# Fitting a nanobody to a phenylalanine loop of phosphoglycerate kinase

A loop phenylalanine, its ring surrounded by binder side chains, was the most distinctive residue of this site on Leuconostoc phosphoglycerate kinase. Near it lay a second phenylalanine, a pair of tryptophans and an acidic loop. The binder was a nanobody, with three complementarity-determining regions (CDRs) on a supporting framework. All complexes described here were modeled, and all binding outcomes were predicted from them rather than measured.

Target sequence, possibly one domain of the enzyme: MGLDMYLQTENKQTGKEVIIHSWRKANQIRDWFVRRFNLDPDDQLKIAITRDDLDALTSDIEKVLASHALALELLPTASGFFFGSTDYDGCYFEELRDTRNFLKKEFAYNSDIEHLYYTEWW

Starting nanobody: EVQLVESGGGLVQPGRSLTLSCAASGFLVNKISMGWYRQAPGKQRELVAAIKRQRNIYADSVKGRFTISRDNAKNSIYLQMNSLRPEDTALYYCAAHSGKEKRQYWGQGTQVTVSS

Computed backbone of the complex, before any changes:
Amino acid sequence: MGLDMYLQTENKQTGKEVIIHSWRKANQIRDWFVRRFNLDPDDQLKIAITRDDLDALTSDIEKVLASHALALELLPTASGFFFGSTDYDGCYFEELRDTRNFLKKEFAYNSDIEHLYYTEWW
Amino acid sequence: EVQLVESGGGLVQPGRSLTLSCAASGFLVNKISMGWYRQAPGKQRELVAAIKRQRNIYADSVKGRFTISRDNAKNSIYLQMNSLRPEDTALYYCAAHSGKEKRQYWGQGTQVTVSS
Repeated sequence: MGLDMYLQTENKQTGKEVIIHSWRKANQIRDWFVRRFNLDPDDQLKIAITRDDLDALTSDIEKVLASHALALELLPTASGFFFGSTDYDGCYFEELRDTRNFLKKEFAYNSDIEHLYYTEWW
Repeated sequence: EVQLVESGGGLVQPGRSLTLSCAASGFLVNKISMGWYRQAPGKQRELVAAIKRQRNIYADSVKGRFTISRDNAKNSIYLQMNSLRPEDTALYYCAAHSGKEKRQYWGQGTQVTVSS
């Protein structure tokens, strides 16, 4: 149990919500949203986001995957009881690869996404 | 000024129960995540349990035996420790983590000793 994170859509005509990606304890991804939207990191986050936001996240992920030395600058880890390890290790980079793969291979080709939200539970 | 004050430690026999309390001031316990750590002699400090608005977590070694809880009116958290074992002997610390301040606050610790 711990930080669960979701990227989800809402169909405004039907009210249907669909989770299209999930993370668990990906604290560097959460912190990216905190910093981009100037949020209180102690809050439970629910934020409306855009494709431009996810393109920016993808760009930062790709820079760090191309040069691991940029991790601390571009995608720093964030500590918390529920947030998991803050080590810049294989698990940290695997999470980034998984996120990039979703964003570039699945999300990039889905033109019907109207309303995007980042949500979490912790 | 943030302060965390633990109480409730003591000497107990194996199999018995004990409740630790942590009174907080300088912040609201329902806003900031809080937890209990313990440190046995010669060992590193380890997280025992943590509580936030929607979730609790536990170390595997204490699951099913320990329960963390919160009382917003008293601005306090508690650790109910049941079925105590000698390996639960440690100095128990209350902690609060502020993501906004990027800082963890600590209490002074309360000793729990489980021995015949």

Residues are numbered sequentially along each chain, without an antibody numbering scheme. Each candidate carried one substitution in the nanobody and was compared with the reference, the best design up to that point.

## Methionine 34 to tyrosine

Introduced into CDR1, methionine 34 to tyrosine left the predicted affinity about the same. Met34 only grazed the target's Phe81, and the tyrosine did likewise. The larger aromatic side chain apparently added nothing to the interface, and the starting design remained the reference.

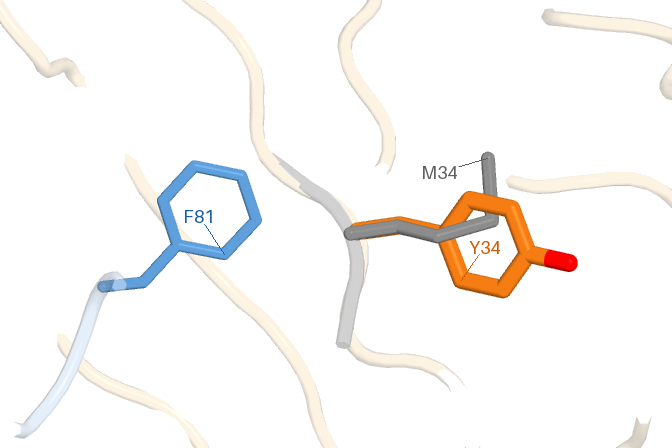
Methionine 34 to tyrosine beside Phe81, with the old side chain in gray, the new one in orange and the target in blue. In every panel, a dashed line is a polar contact in that particular model; a bond that most other predictions lack is treated as absent in the text.

## Serine 33 to proline

Serine 33 to proline was judged a large loss for predicted binding. Ser33, in CDR1, had rested against the target's Phe81, whereas the candidate could not be placed reliably on the target. Proline restricts the backbone and lacks an amide hydrogen, so it may have distorted this segment. The serine was retained.

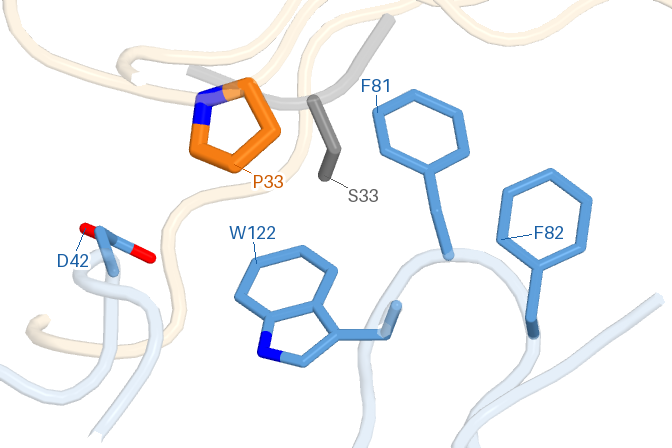
Serine 33 to proline, with target residues Asp42, Phe81, Phe82 and Trp122.

## Glutamine 104 to serine

Computed binding strength for the glutamine 104 to serine candidate was far lower than for the reference. Gln104, in CDR3, had formed part of the enclosure around the target's Phe81. With serine, no dependable complex emerged, perhaps because the short side chain left that side of the ring uncovered. Glutamine stayed.

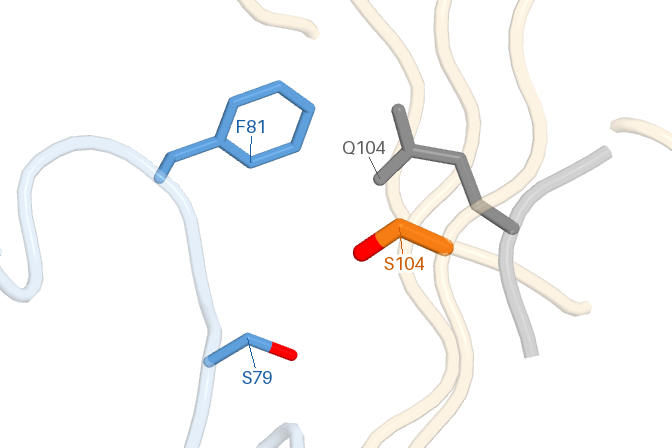
Glutamine 104 to serine, near the target's Ser79 and Phe81.

## Arginine 55 to glycine

In CDR2, arginine 55 to glycine severely compromised the predicted affinity and was not kept. Arg55 had lain against the target's Met1, Phe82, Trp121 and Trp122, hydrogen-bonded to the Gly2 backbone and formed a salt bridge with Asp4. The candidate had no well-defined binding orientation. Losing these interactions presumably outweighed any relief of repulsion from the target's nearby Arg24.

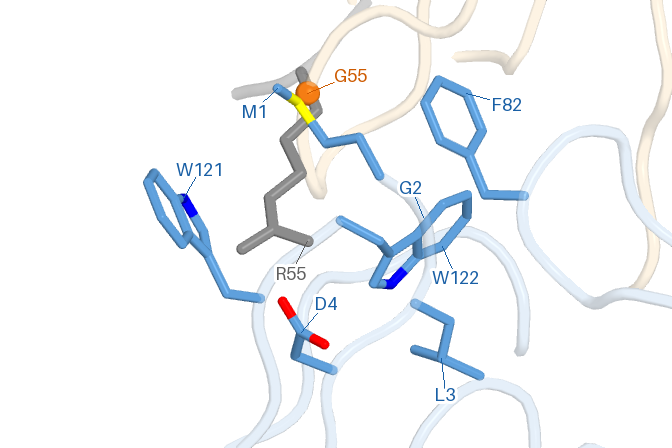
Arginine 55 to glycine, laid onto the reference pose, with target residues including Gly2, Asp4, Phe82 and Trp121.

## Serine 98 to glycine

Serine 98 to glycine amounted to a large loss for modeled binding. This CDR3 serine had only brushed the target's Asp42, yet without it the nanobody's placement became uncertain. The contacts did not explain the result, although glycine may have made the loop too flexible. The reference was unchanged.

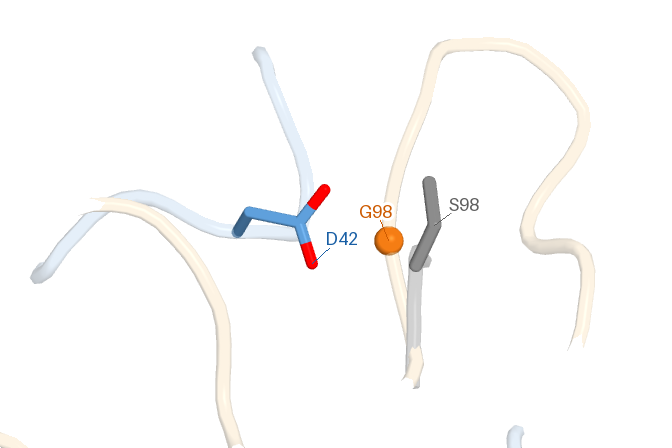
Serine 98 to glycine, superimposed on the reference pose beside the target's Asp42.

## Arginine 55 to tyrosine

Binding of the arginine 55 to tyrosine candidate was predicted to be weaker than that of the reference, and no reliable complex was obtained. Tyrosine could in principle cover some of the aromatic surface that arginine had contacted, which might explain why it fared less badly than glycine. Neither replacement offered a positive charge to the target's Asp4. Arg55 was retained.

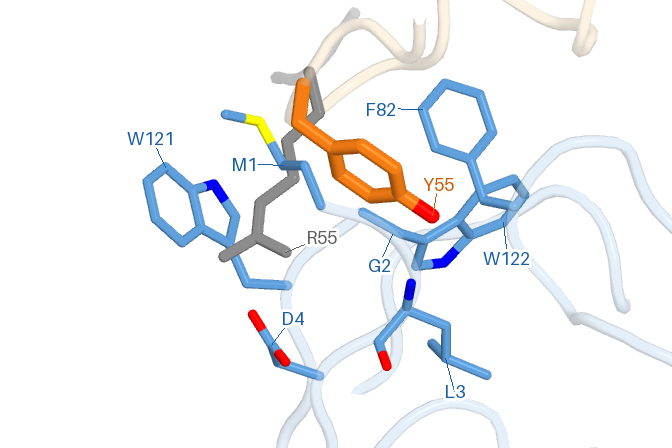
Arginine 55 to tyrosine, laid onto the reference pose, with target residues including Asp4, Phe82, Trp121 and Trp122.

## Glycine 35 to leucine

Placed in CDR1, glycine 35 to leucine sharply reduced the expected affinity. Gly35 had been just within reach of the target's Phe81, and the candidate could not be positioned with confidence. A branched side chain probably took up space needed by the ring or by neighboring nanobody residues. Glycine was kept.

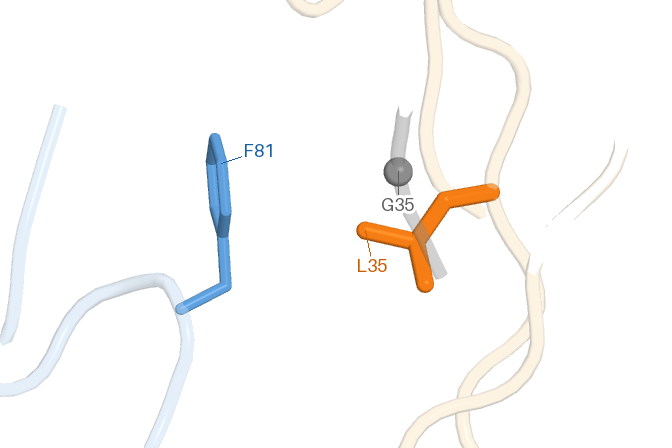
Glycine 35 to leucine, next to the target's Phe81.

## Serine 33 to glutamate

Serine 33 to glutamate counted as a gain for predicted binding. Where serine had contacted only Phe81 of the target, glutamate lay against Gly80, Phe81, Phe82 and Trp122 and hydrogen-bonded to the backbone of Phe81 and Phe82. A carboxylate is a good partner for the exposed amide groups of a loop, which serine was probably too short to reach and a proline side chain could not satisfy. This candidate became the reference.

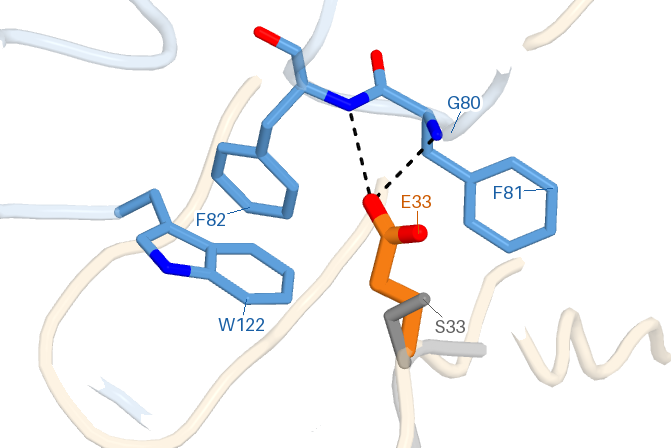
Serine 33 to glutamate, with the target's Gly80, Phe81, Phe82 and Trp122.

## Lysine 100 to valine

Modeled binding strength for the lysine 100 to valine candidate fell far below that of the reference. Lys100, in CDR3, had leaned on the target's Pro41 while its backbone hydrogen-bonded to Asp42. The candidate gave no trustworthy arrangement of the two proteins. Valine branches close to the main chain and may have disfavored the conformation needed for that bond, so lysine remained.

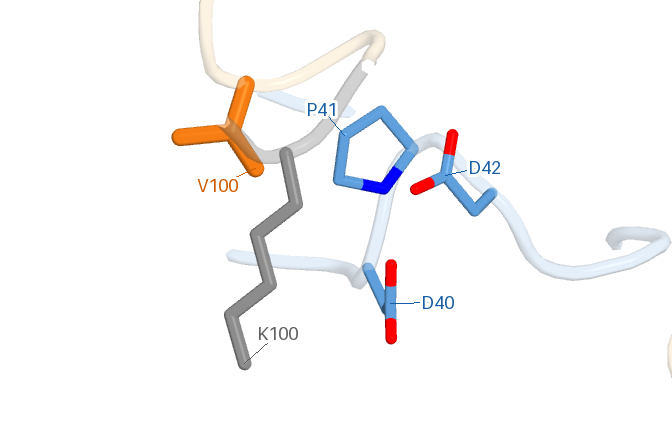
Lysine 100 to valine, alongside target residues Asp40, Pro41 and Asp42.

## Lysine 52 to histidine

Introduced into CDR2, lysine 52 to histidine improved the predicted affinity. Histidine preserved lysine's contacts with the target's Phe82 and Trp122 and its hydrogen bond to the Asp42 backbone, and added a bond to the Trp122 backbone. The compact imidazole ring seemed well suited to bridging these separate parts of the target. Although the nanobody's Gln54 lost contact with the target's Trp121, His52 was carried forward with Glu33.

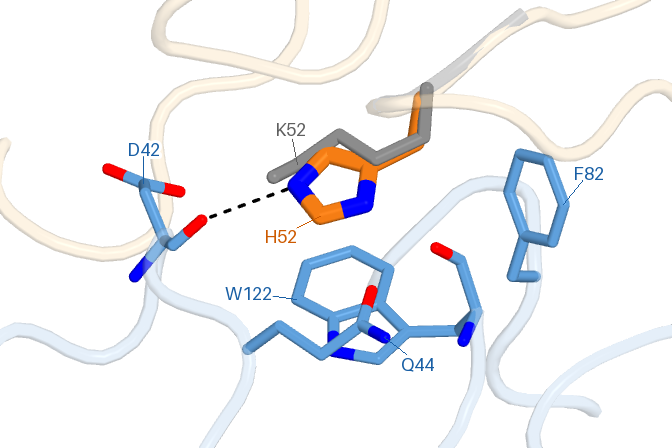
Lysine 52 to histidine, among the target's Asp42, Gln44, Phe82 and Trp122.

## Histidine 97 to asparagine

Histidine 97 to asparagine registered as a loss for computed binding. His97, in CDR3, had hydrogen-bonded to the target's Ser79 and fitted against Gly80 and Phe81. Asparagine kept only the Phe81 contact, and the nanobody's Gln104 also lost its hold on that ring. The smaller amide apparently could not span the loop as histidine had, and it was not adopted.

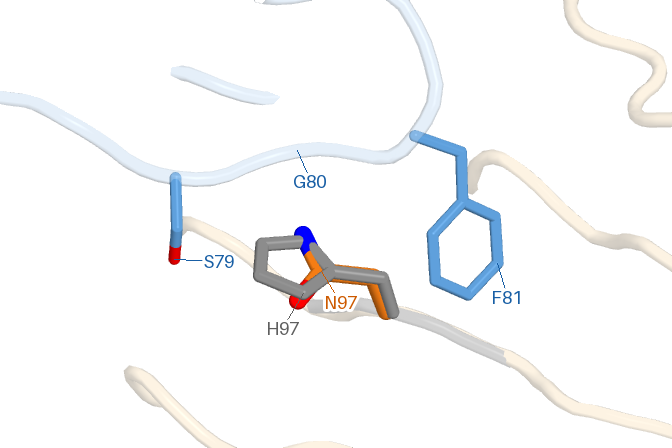
Histidine 97 to asparagine, with target residues Ser79, Gly80 and Phe81.

## Glycine 99 to arginine

Predicted binding for the glycine 99 to arginine candidate was far weaker than for the reference, which stood. Arginine kept this CDR3 position's backbone hydrogen bond to the target's Asp42. It added a salt bridge to Asp42, a hydrogen bond to the Ser79 backbone and contacts with Pro41, Phe83 and Trp122. The nanobody's Lys31 also gained salt bridges to the target's Asp40 and Asp43.

However, Arg99 came close to the target's Arg30, and the nanobody's His52 lost its bond to the Asp42 backbone. Repulsion and crowding plausibly cost more than the added contacts returned.

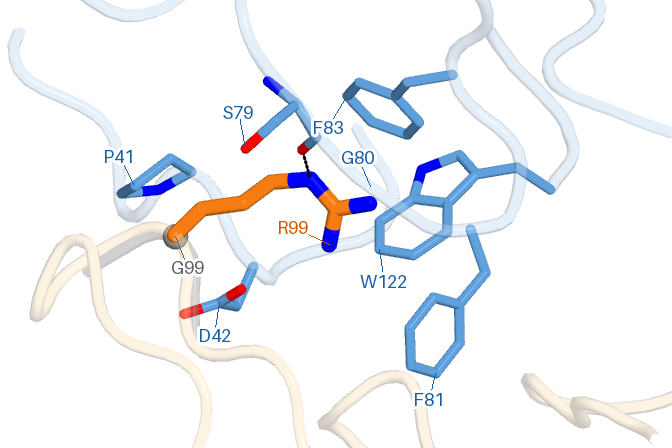
Glycine 99 to arginine, with target residues including Pro41, Asp42, Ser79, Phe83 and Trp122.

## Glutamate 33 to arginine

Built into the nanobody, glutamate 33 to arginine greatly compromised the modeled affinity and left the complex poorly defined. Glutamate had hydrogen-bonded to the backbone of the target's Phe81 and Phe82. Arginine is larger, and its side chain donates hydrogen bonds where a carboxylate accepts them. Taken with serine and proline, it suggested that the position favored an acceptor of sufficient reach. Glu33 stayed.

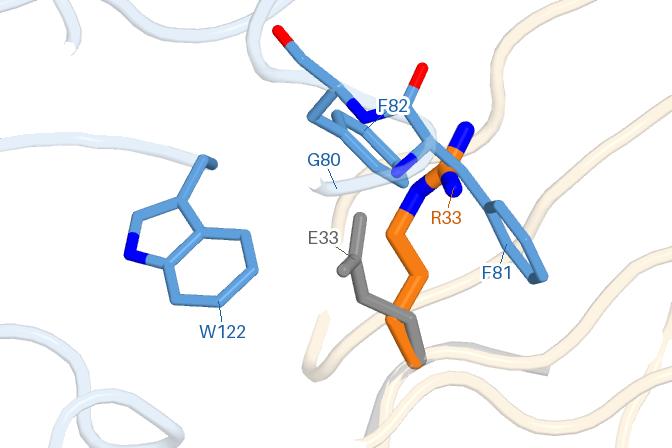
Glutamate 33 to arginine, overlaid on the reference pose with the target's Gly80, Phe81, Phe82 and Trp122.

## Lysine 100 to arginine

Lysine 100 to arginine was essentially neutral for predicted binding. Arginine maintained the contact with the target's Pro41 and the backbone bond to Asp42, and added a salt bridge to Asp40. Elsewhere, the nanobody's Arg55 gained contact with the target's Met1, while its Ala50 parted from the target's Phe82. Unlike valine, either long basic residue seemed to fit, and the reference kept lysine.

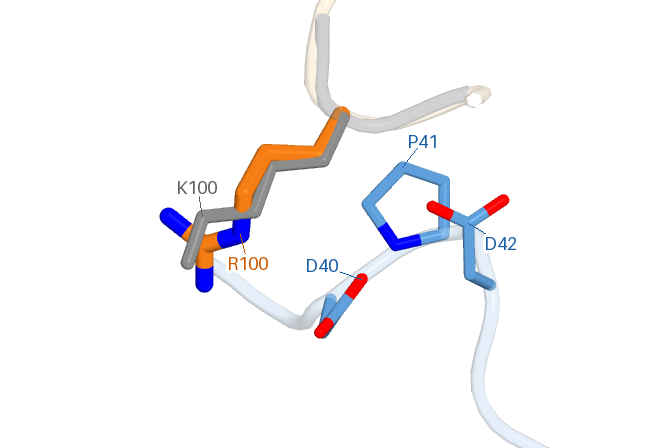
Lysine 100 to arginine, beside the target's Asp40, Pro41 and Asp42.

## Arginine 53 to asparagine

Computed binding strength for the arginine 53 to asparagine candidate was higher than for the reference. Arg53, in CDR2, had paired with the target's Asp43 in the starting design, but by this stage it only skimmed Gln44 and Trp122, as did asparagine. Local contacts therefore did not explain the gain. The effect may have been indirect, since the nanobody's His97 acquired a hydrogen bond to the target's Ser79 backbone. Asn53 joined Glu33 and His52 in the reference.

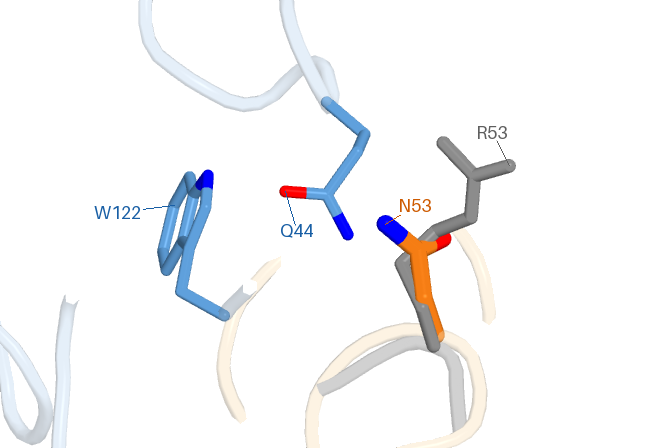
Arginine 53 to asparagine, near target residues Gln44 and Trp122.

## Glycine 99 to tyrosine

Introduced into CDR3, glycine 99 to tyrosine severely lowered the expected affinity. Glycine's backbone had bonded to the target's Asp42, whereas the candidate found no convincing position on the target. Because uncharged tyrosine and charged arginine both fared poorly, bulk or the loss of glycine's backbone freedom seemed the likely common cause. Gly99 was retained.

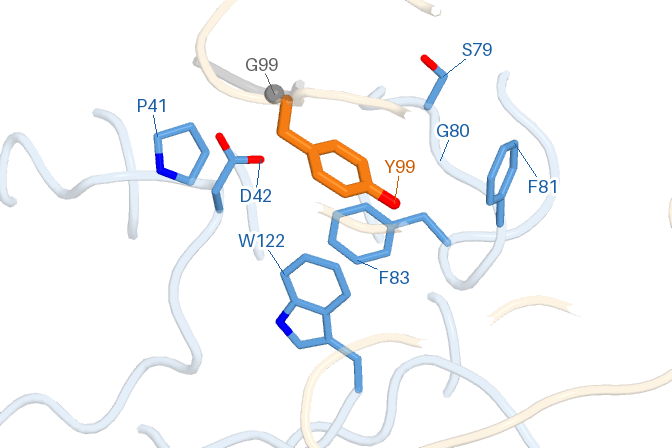
Glycine 99 to tyrosine, with target residues including Pro41, Asp42, Ser79, Phe83 and Trp122.

## Isoleucine 57 to valine

Isoleucine 57 to valine represented a large loss for modeled binding. Both side chains contacted the target's Met1 and Phe82 from CDR2. In the candidate, the nanobody's His52 and Asn53 also reached the target's Gln44, and its Gln54 reached Trp121. These contacts did not account for the loss, though a side chain shorter by one carbon may have fitted less snugly. Isoleucine stayed.

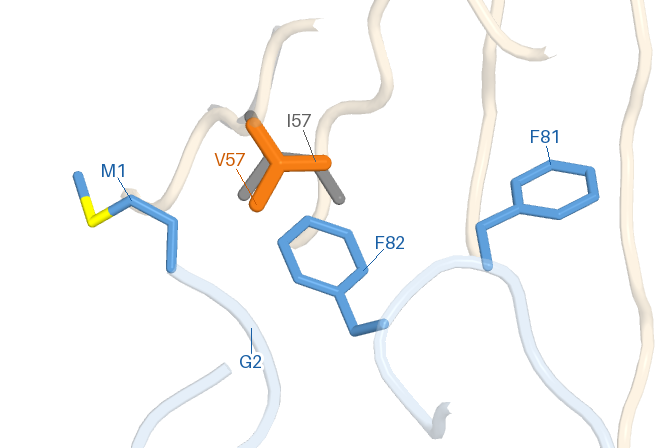
Isoleucine 57 to valine, with the target's Met1, Gly2, Phe81 and Phe82.

## Isoleucine 32 to valine

Predicted binding strength for the isoleucine 32 to valine candidate was about level with the reference, which was kept. Ile32, in CDR1, had rested on the target's Asp42, and valine made only marginal contact there. Nonpolar contact with a charged residue probably contributed little, in contrast to position 57, where the same shortening faced hydrophobic partners.

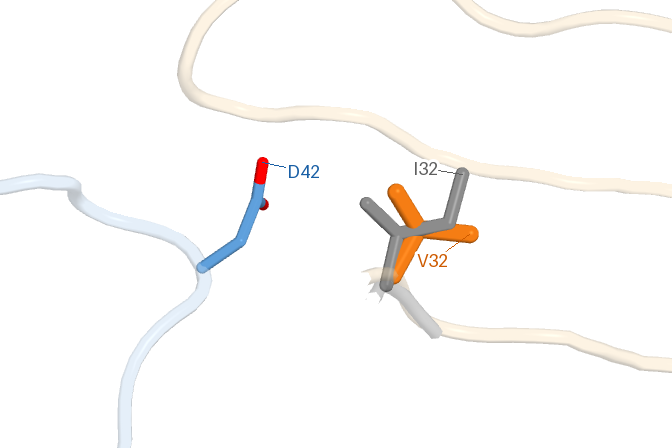
Isoleucine 32 to valine, next to the target's Asp42.

## Histidine 52 to methionine

Placed in CDR2, histidine 52 to methionine greatly weakened the predicted affinity and left the binding geometry uncertain. Methionine might have suited the target's Phe82 and Trp122, but it could not replace histidine's hydrogen bonds to the backbone of Asp42 and Trp122. Since lysine had also bonded to Asp42, a hydrogen-bond donor appeared to matter here. His52 was kept.

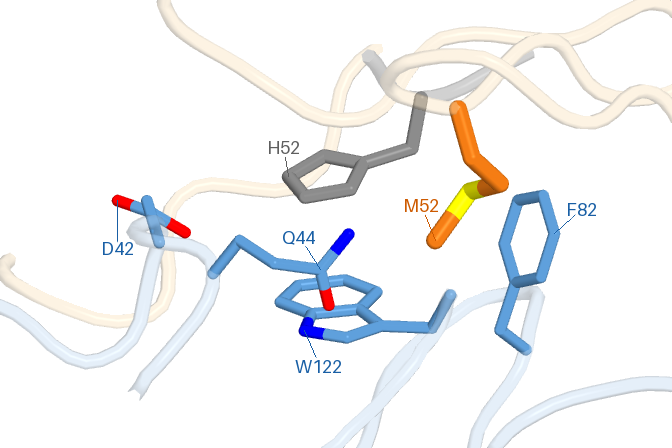
Histidine 52 to methionine, laid onto the reference pose with the target's Asp42, Gln44, Phe82 and Trp122.

## The resulting design

The highest-ranked design combined serine 33 to glutamate, lysine 52 to histidine and arginine 53 to asparagine. It was predicted to bind far better than the starting nanobody, and its interface was modeled with confidence.

Final nanobody: EVQLVESGGGLVQPGRSLTLSCAASGFLVNKIEMGWYRQAPGKQRELVAAIHNQRNIYADSVKGRFTISRDNAKNSIYLQMNSLRPEDTALYYCAAHSGKEKRQYWGQGTQVTVSS

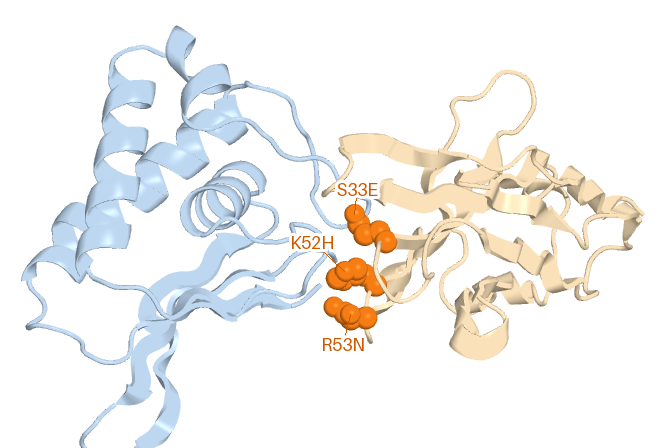
The whole final complex, with the target in pale blue, the nanobody in pale orange and the side chains that differ from the start as orange spheres.

## What the target wanted from a binder

The predictions favored a close enclosure of the target's Phe81, supplied by the nanobody's Glu33, Tyr37, Ala50, Ala95, His97 and Gln104. They also favored polar side chains able to reach the target's backbone among its aromatic rings: an acceptor such as glutamate at position 33, and histidines at 52 and 97. Beside the target's Phe82, the preferred residues were isoleucine at 57 and arginine at 55, which combined aromatic contact with a salt bridge to the target's Asp4.

The target's Asp42 was held through the CDR3 backbone, where the models preferred serine at 98, glycine at 99 and a long basic residue at 100. At the periphery, asparagine ranked above arginine at 53, while positions 32 and 34 tolerated the substitutions tried.

The predictions argued against bulk at 35 or 99, proline or arginine at 33, methionine at 52, valine at 100, replacement of Arg55, and smaller side chains at 57, 97, 98 or 104. Extra salt bridges to the acidic loop brought no predicted gain, so close fit and hydrogen bonds to the target's backbone appeared to be better guides than charge alone.